# Mutating a minibinder against a Streptomyces STAS domain protein

The starting design was an 89-residue minibinder that laid its β-strands across the helices of a STAS domain-containing protein from an unclassified Streptomyces. Every structure and binding outcome described here came from a prediction model, and none was measured experimentally.

Target sequence: MSTCPSLRVVTRTVAPGVLVAAVGGELDYDTGGTFLALLSDALDSYVQEHGTSPSDLHLDCTDLTLIDSVGLSSLLMLRRRTQRVRTTLHLDNRSAQLTRLLDLTGTTAYLTEPLTARRPADGWEADEPDAVSAP

Starting binder sequence: SSRARYLAEAIAERLRNEGIPMPEIRARNVVRILRELGIEVVDVLEGGKVILAETSDGDEYIIFLLPAPEDSIEVYDKNGAQIIIIRRR

Structure prediction before any mutation:
Amino acid sequence: MSTCPSLRVVTRTVAPGVLVAAVGGELDYDTGGTFLALLSDALDSYVQEHGTSPSDLHLDCTDLTLIDSVGLSSLLMLRRRTQRVRTTLHLDNRSAQLTRLLDLTGTTAYLTEPLTARRPADGWEADEPDAVSAP
Amino acid sequence: SSRARYLAEAIAERLRNEGIPMPEIRARNVVRILRELGIEVVDVLEGGKVILAETSDGDEYIIFLLPAPEDSIEVYDKNGAQIIIIRRR
Repeated sequence: MSTCPSLRVVTRTVAPGVLVAAVGGELDYDTGGTFLALLSDALDSYVQEHGTSPSDLHLDCTDLTLIDSVGLSSLLMLRRRTQRVRTTLHLDNRSAQLTRLLDLTGTTAYLTEPLTARRPADGWEADEPDAVSAP
Repeated sequence: SSRARYLAEAIAERLRNEGIPMPEIRARNVVRILRELGIEVVDVLEGGKVILAETSDGDEYIIFLLPAPEDSIEVYDKNGAQIIIIRRR
């Protein structure tokens, strides 16, 4: 039984250390908290079963039909969680809409780079002009 | 949720007191305010539109700086369900 018909998350372990979450539907204001809860539960269940966090978590975005800035915040929070447990996050099968949202918000590198390649920005580099500015 | 709203309101108050026009607010302005509020800035993502922050007791926040035409700053907590804040006037 689906508790959130507009968002679906189905997880399975596909290889030792490799967890896949098929994400479908809409990731937005109404579903972001549910998304985080479901993914957190999946990671916790993996630890309970295997004694350690997975090395890789693949979000299969094939059926993700809508994501907005609120939904993106949930995805960023997931990335922060996976970083803490040293799970590499992968965003597989990204739609054009998702790709545009990541590009527009400057989040692509953070969400798609390997854990060891990411270095914190100085914050002050954020003085760069907004590239997404309207007219 | 209520914590994100408190944070958003504190940021808004400080930004109003500085008088910086909304389109000219940059991540460095928000970072300074976060640090004055005792909140650690973990990262500022490429382009300066997203700030990752956390408190010493483990609360986590994401702050979006949306440029024109939105001209808003939005704060989200670790449950992903927050919003708000400062909008074009």

The binder's L52, I62 and F64 faced the target helix bearing S73, L76, M77 and R80, while its E54 and E60 formed salt bridges with target R80 and R84, respectively. To one side, binder L45, K49 and V50 met the patch around target T105, T107 and Y110. To the other, binder Y76 and K78 reached target V70 and M77. The binder's second helix rested on target W124.

Each variant was made from the running best, initially this design, and compared with it.

## The central strands and an adjoining loop

Under L45I, the predicted affinity of the binder moved downward. L45, in the loop after the first strand, had rested against target T107 and Y110, and with isoleucine the model could not place the binder reliably. Isoleucine has the same volume but branches closer to the backbone, so shape probably mattered here as well as hydrophobicity.

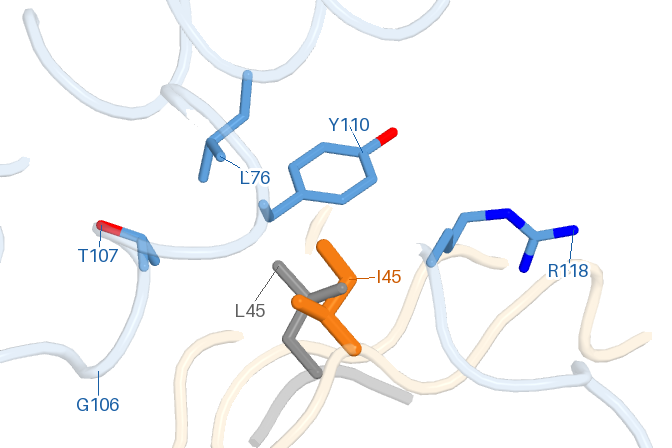
L45I beside target T107 and Y110, with the old side chain in gray, the new one in orange and target residues in blue. Each close-up shows one of several predicted models, with close polar atoms joined by dashes; some don't hold up in repeat predictions, and the text doesn't count them.

I62A appeared, in the model, to impair binding severely. From the third strand, I62 had touched target S73, L76 and M77, and the alanine variant had no dependable bound structure. Trimming the side chain to a methyl group presumably left a gap in the hydrophobic center of the interface.

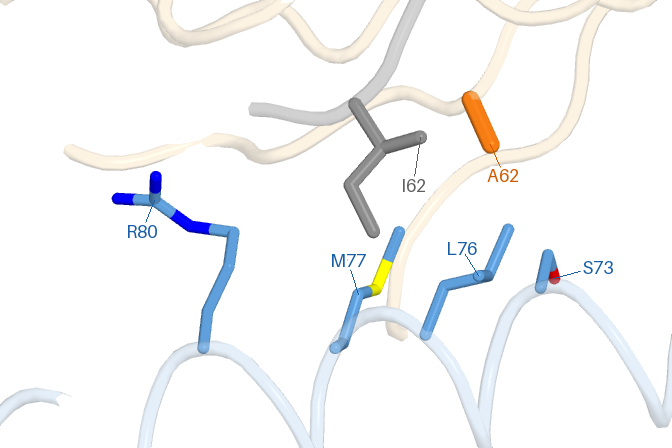
I62A with target S73, L76, M77 and R80.

When D43I and V44R were made together, predicted recognition of the target deteriorated sharply. On the first strand, D43 had formed a salt bridge with target R118, touched P120 and hydrogen-bonded to the backbone of A121, while V44 only grazed R118. The variant's placement was uncertain. Removing an acid and adding a positive charge near an arginine could both be unfavorable, but their effects were not separated.

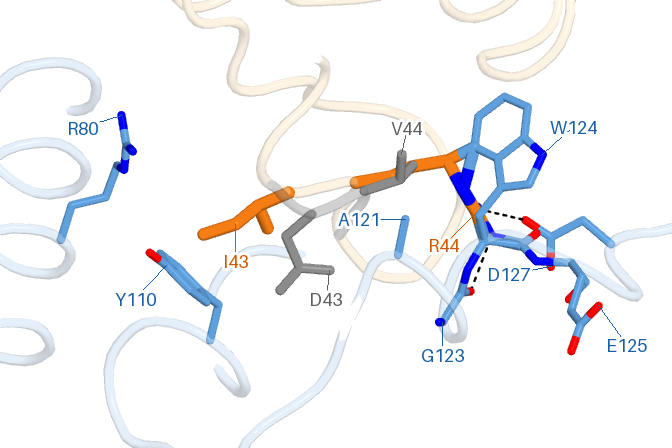
D43I and V44R with nearby target residues, including R80, Y110, A121 and W124.

For the L52W variant, the computed strength of binding shrank greatly. L52, on the second strand, had lain against target R80 and Y110. Tryptophan yielded no trustworthy complex, probably because its large, rigid rings did not fit the space that leucine had filled.

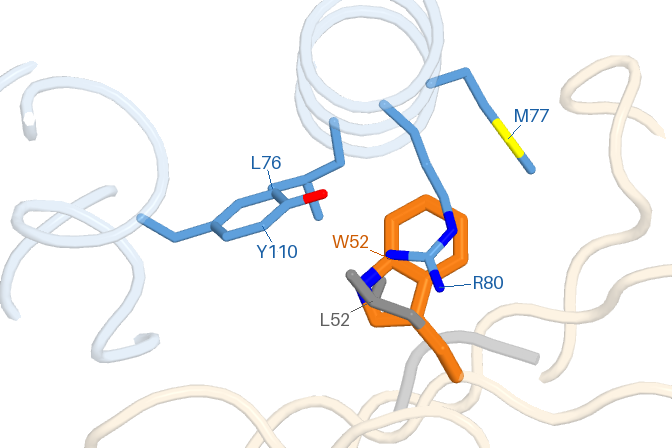
L52W among target L76, M77, R80 and Y110.

## The flanks of the sheet

Under D77Y, predicted affinity moved upward. This fourth-strand residue hardly met the target, brushing M77 as aspartate and Y29 as tyrosine. The whole binder shifted, however: its Y76 and K78 reached target Y29, and its E60 paired with R80. In exchange, binder D43 left target P120, E60 left M77, and Y76 left S73. The gain seemed to come from this repositioning more than from the ring itself, and the variant became the running best.

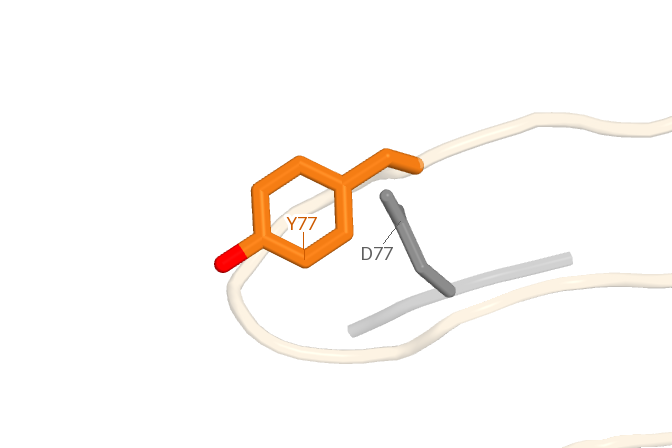
D77Y with the old binder laid onto the new pose, and no target residue close enough to be drawn.

D43E with Y77E appeared to improve binding in the prediction. Binder E43 kept the salt bridge with target R118 and, being one carbon longer, also touched Y110. Binder E77 merely skimmed target Y29, as the tyrosine had, so a ring was evidently unnecessary there. Neither mutation could be credited alone, and both were carried forward.

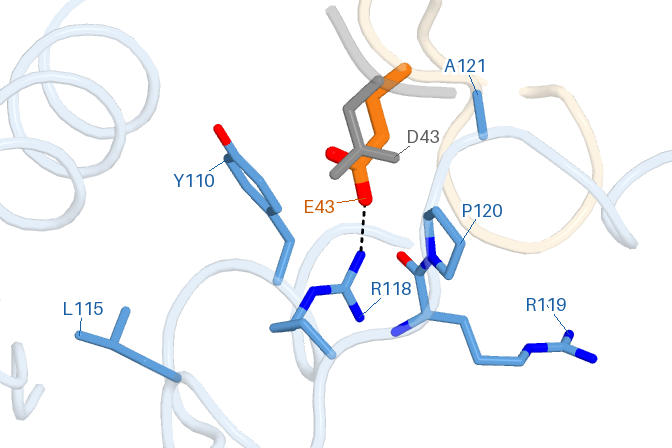
D43E with neighboring target residues, including Y110, R118 and P120.

## Around the target's T105 and R80

Once V50I was made, modelled recognition of the target deteriorated badly. V50, on the second strand, had nestled against target T105 and T107, and with isoleucine the binder's position became uncertain. That one extra carbon cost so much suggested a tight space.

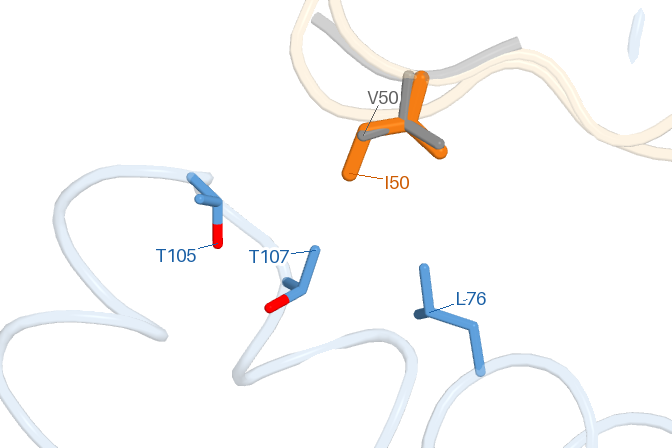
V50I next to target L76, T105 and T107.

For the F64M variant, the predicted strength of binding shrank. On the third strand, F64 had contacted target L72, S73 and T105, and methionine kept L72 and S73 but let go of T105. Binder L66 also left T105, and the salt bridge from binder E43 to target R118 disappeared, although binder R35 gained one with D122. The flexible side chain may have supported this arrangement less well, but no single lost contact was clearly responsible.

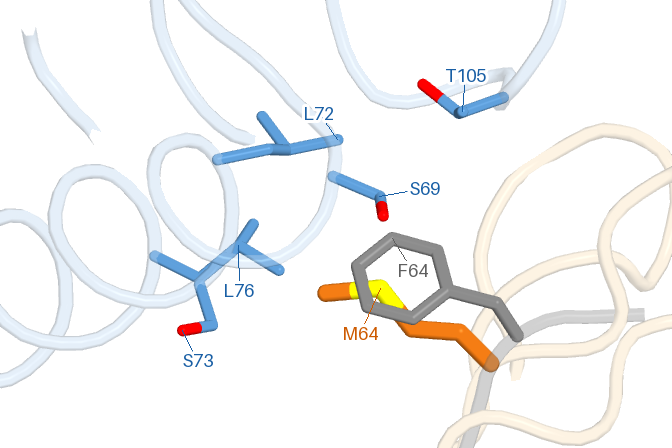
F64M with target S69, L72, S73, L76 and T105.

Under E24W and E54Q together, computed affinity moved downward. Binder loop residue 24 went from no stable contact to a glancing one with target S133. On the second strand, Q54 offered target R80 a hydrogen bond in place of a salt bridge, while binder E60 gained a bridge to R84. Weaker attraction to R80 was a plausible cause, though the tryptophan may have contributed.

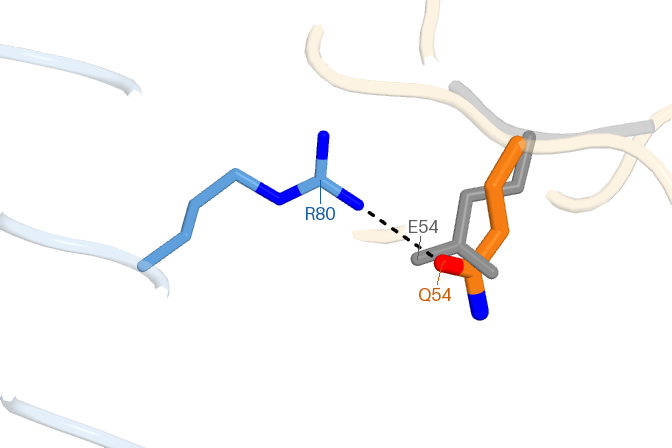
E54Q beside target R80.

K49P appeared to impair predicted binding greatly. K49, in the loop before the second strand, had hydrogen-bonded to the backbone of target L104 and touched T105, and proline kept only the T105 contact. Binder E46 also lost its backbone hydrogen bond with target G106, and binder L66 left T105. Proline cannot donate a hydrogen bond and restricts the backbone, so it may have distorted the whole loop.

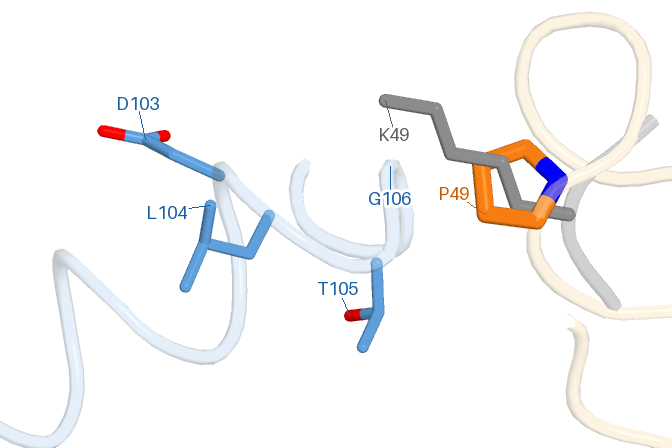
K49P alongside target D103, L104, T105 and G106.

## The fourth strand and the loops

When Y76R was made, recognition of the target was predicted to deteriorate. The arginine touched target Y29 and V70, just as the fourth-strand tyrosine had. Binder N79 traded target L36 for G33, and binder E60 gained a salt bridge with R84. These contacts did not clearly explain the loss, though a flexible, charged side chain probably suited this largely nonpolar patch less than a ring did.

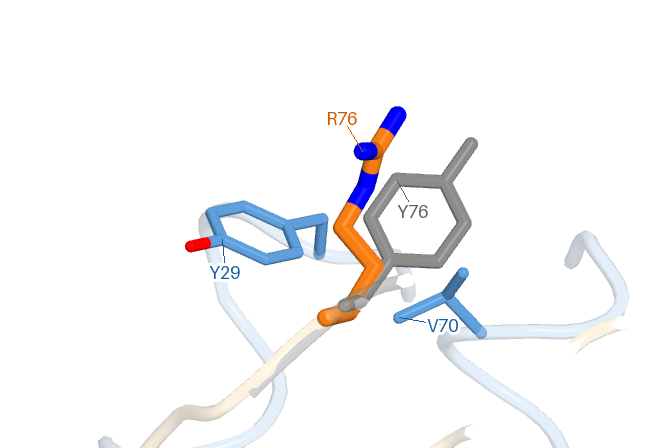
Y76R with target Y29 and V70.

For the E46L variant, the modelled strength of binding shrank steeply. Binder loop residue E46 had lain against target G106 and shared a backbone-to-backbone hydrogen bond with it. Leucine could in principle make the same bond, so the contacts did not explain why the model lost confidence in the complex. The loop may have needed a polar residue there.

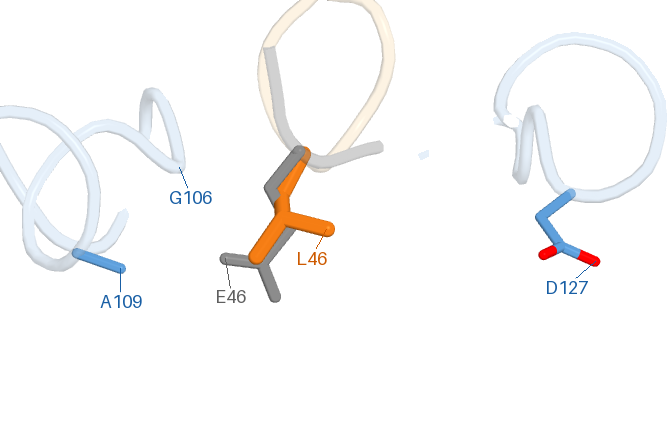
E46L near target G106, A109 and D127.

Under K78M, predicted affinity moved far upward. On the fourth strand, K78 had touched only target Y29, whereas methionine settled against Y29, G32, V70 and S74. Binder N79 also gained target G33, while binder F64 left S73. Methionine has much of lysine's reach without the charge, which probably let it enter this pocket without the cost of stripping water from an ion. This variant became the running best.

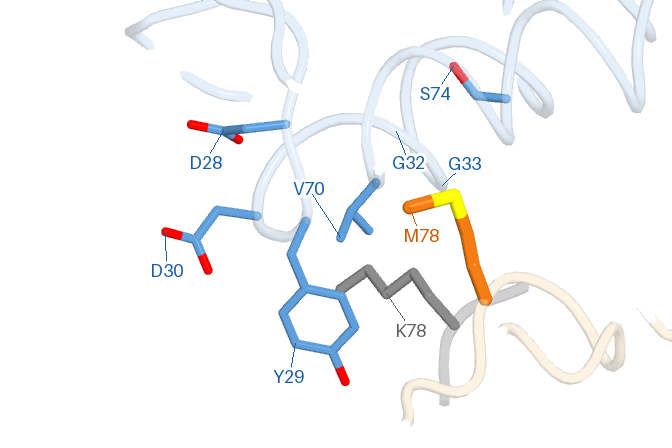
K78M among target residues including Y29, G32, V70 and S74.

## Along the target's helices

F64Y appeared to have essentially no effect on predicted binding. By now binder F64 touched target S69 and T105. Tyrosine kept T105 and hydrogen-bonded to the backbones of S69 and S73 and to the S73 side chain. Those bonds may only have repaid the cost of taking its hydroxyl out of water, and the running best kept phenylalanine.

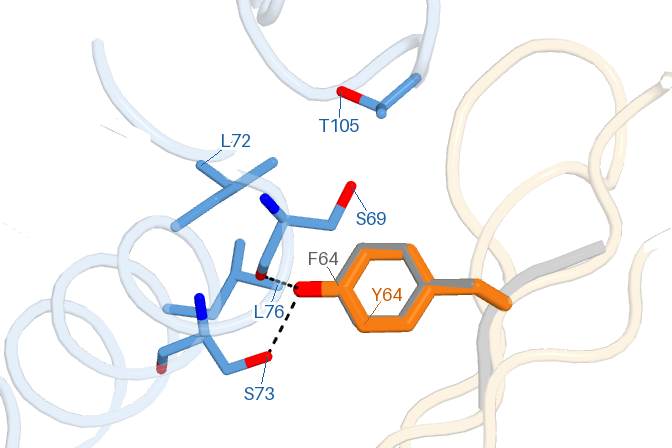
F64Y with target S69, L72, S73, L76 and T105.

With N79E, modelled recognition of the target continued about unaltered. In the loop after the fourth strand, both side chains rested on target G33 and L36. The new charge formed no salt bridge, and the mutation was not kept.

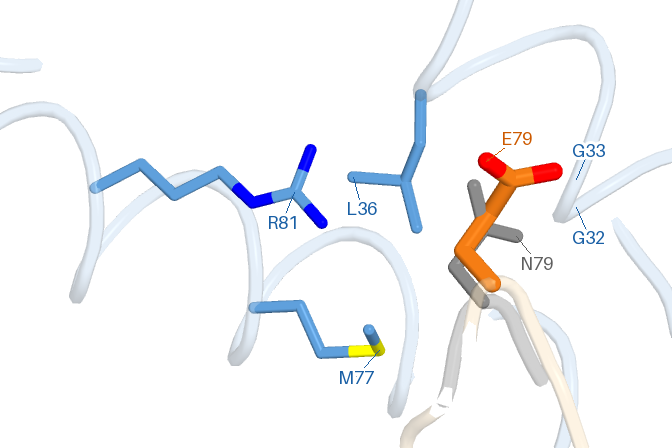
N79E near target G33, L36, M77 and R81.

For the V42D variant, the predicted strength of binding persisted at about the same level. On the first strand, valine's contact with target R80 became a salt bridge. Binder E54 and E60 already paired with that arginine, so another acid may have had little to add. Valine was retained.

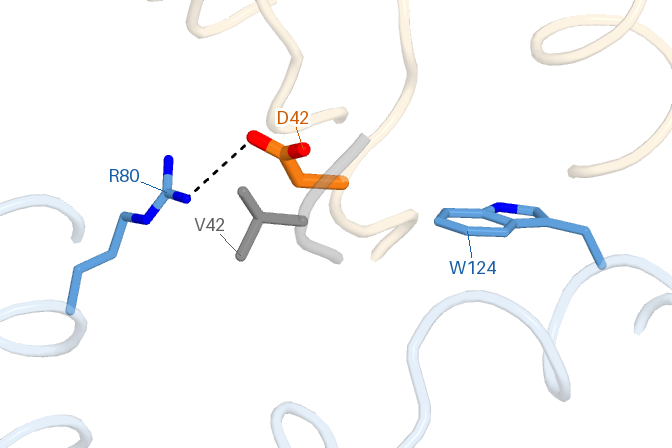
V42D with target R80 and W124.

Under F64I, computed affinity scarcely moved. Isoleucine only brushed target S69 and S73 and no longer touched T105, while binder L66 and P67 came against L104. Binder E46 lost its contact and hydrogen bond with target G106, and binder K49 its bond to L104. The new contacts may have offset these losses, so neither the ring nor those bonds seemed indispensable. The mutation was not carried forward.

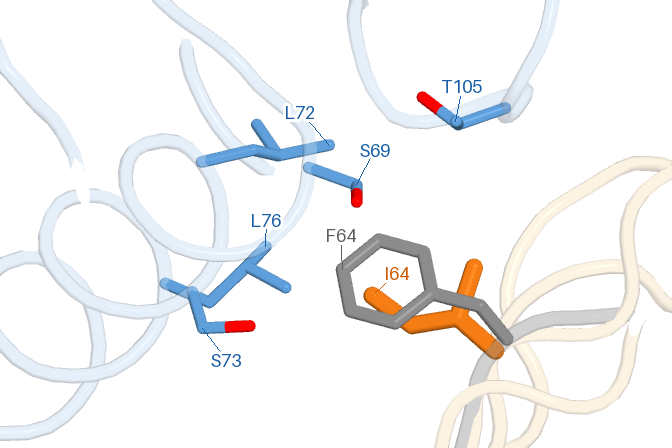
F64I with target S69, L72, S73, L76 and T105.

## What the target wants

The best design overall carried D43E, D77E and K78M. Its complex was modelled with confidence, and it was predicted to bind far better than the starting design.

Final binder sequence: SSRARYLAEAIAERLRNEGIPMPEIRARNVVRILRELGIEVVEVLEGGKVILAETSDGDEYIIFLLPAPEDSIEVYEMNGAQIIIIRRR

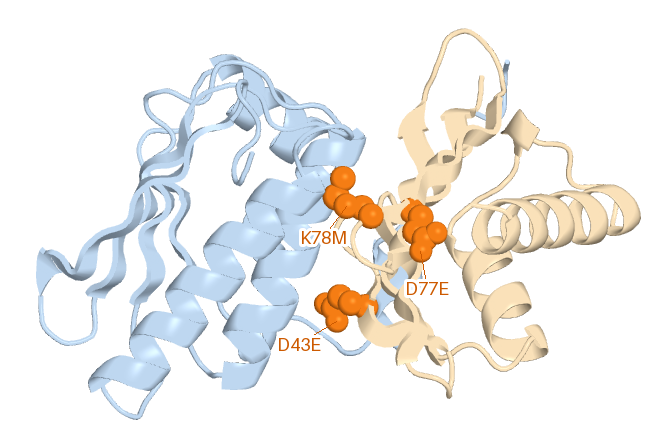
The final complex, with the target in pale blue, the binder in pale orange and side chains that differ from the start as orange spheres.

The predictions favored closely fitted hydrophobic side chains at the center: binder I62 against target S73, L76 and M77, L52 against R80 and Y110, and L45 and V50 at the patch around T107. Shrinking I62, enlarging V50 or L52, and moving the branch of L45 were all disfavored. Near target Y29 and V70, they favored an aromatic residue at binder position 76 and, most clearly, methionine over lysine at 78.

They also supported acids at binder positions 43 and 54, facing target R118 and R80, although those positions were only changed alongside others. In the loop beside target G106, they argued against leucine at 46 and proline at 49. Position 64 accepted phenylalanine, tyrosine or isoleucine, though methionine fared worse in an earlier background, and positions 42 and 79 tolerated acids without benefit. Overall, the predictions favored preserving the snug center and filling the pocket by target Y29 with an uncharged side chain over simply adding polar bonds.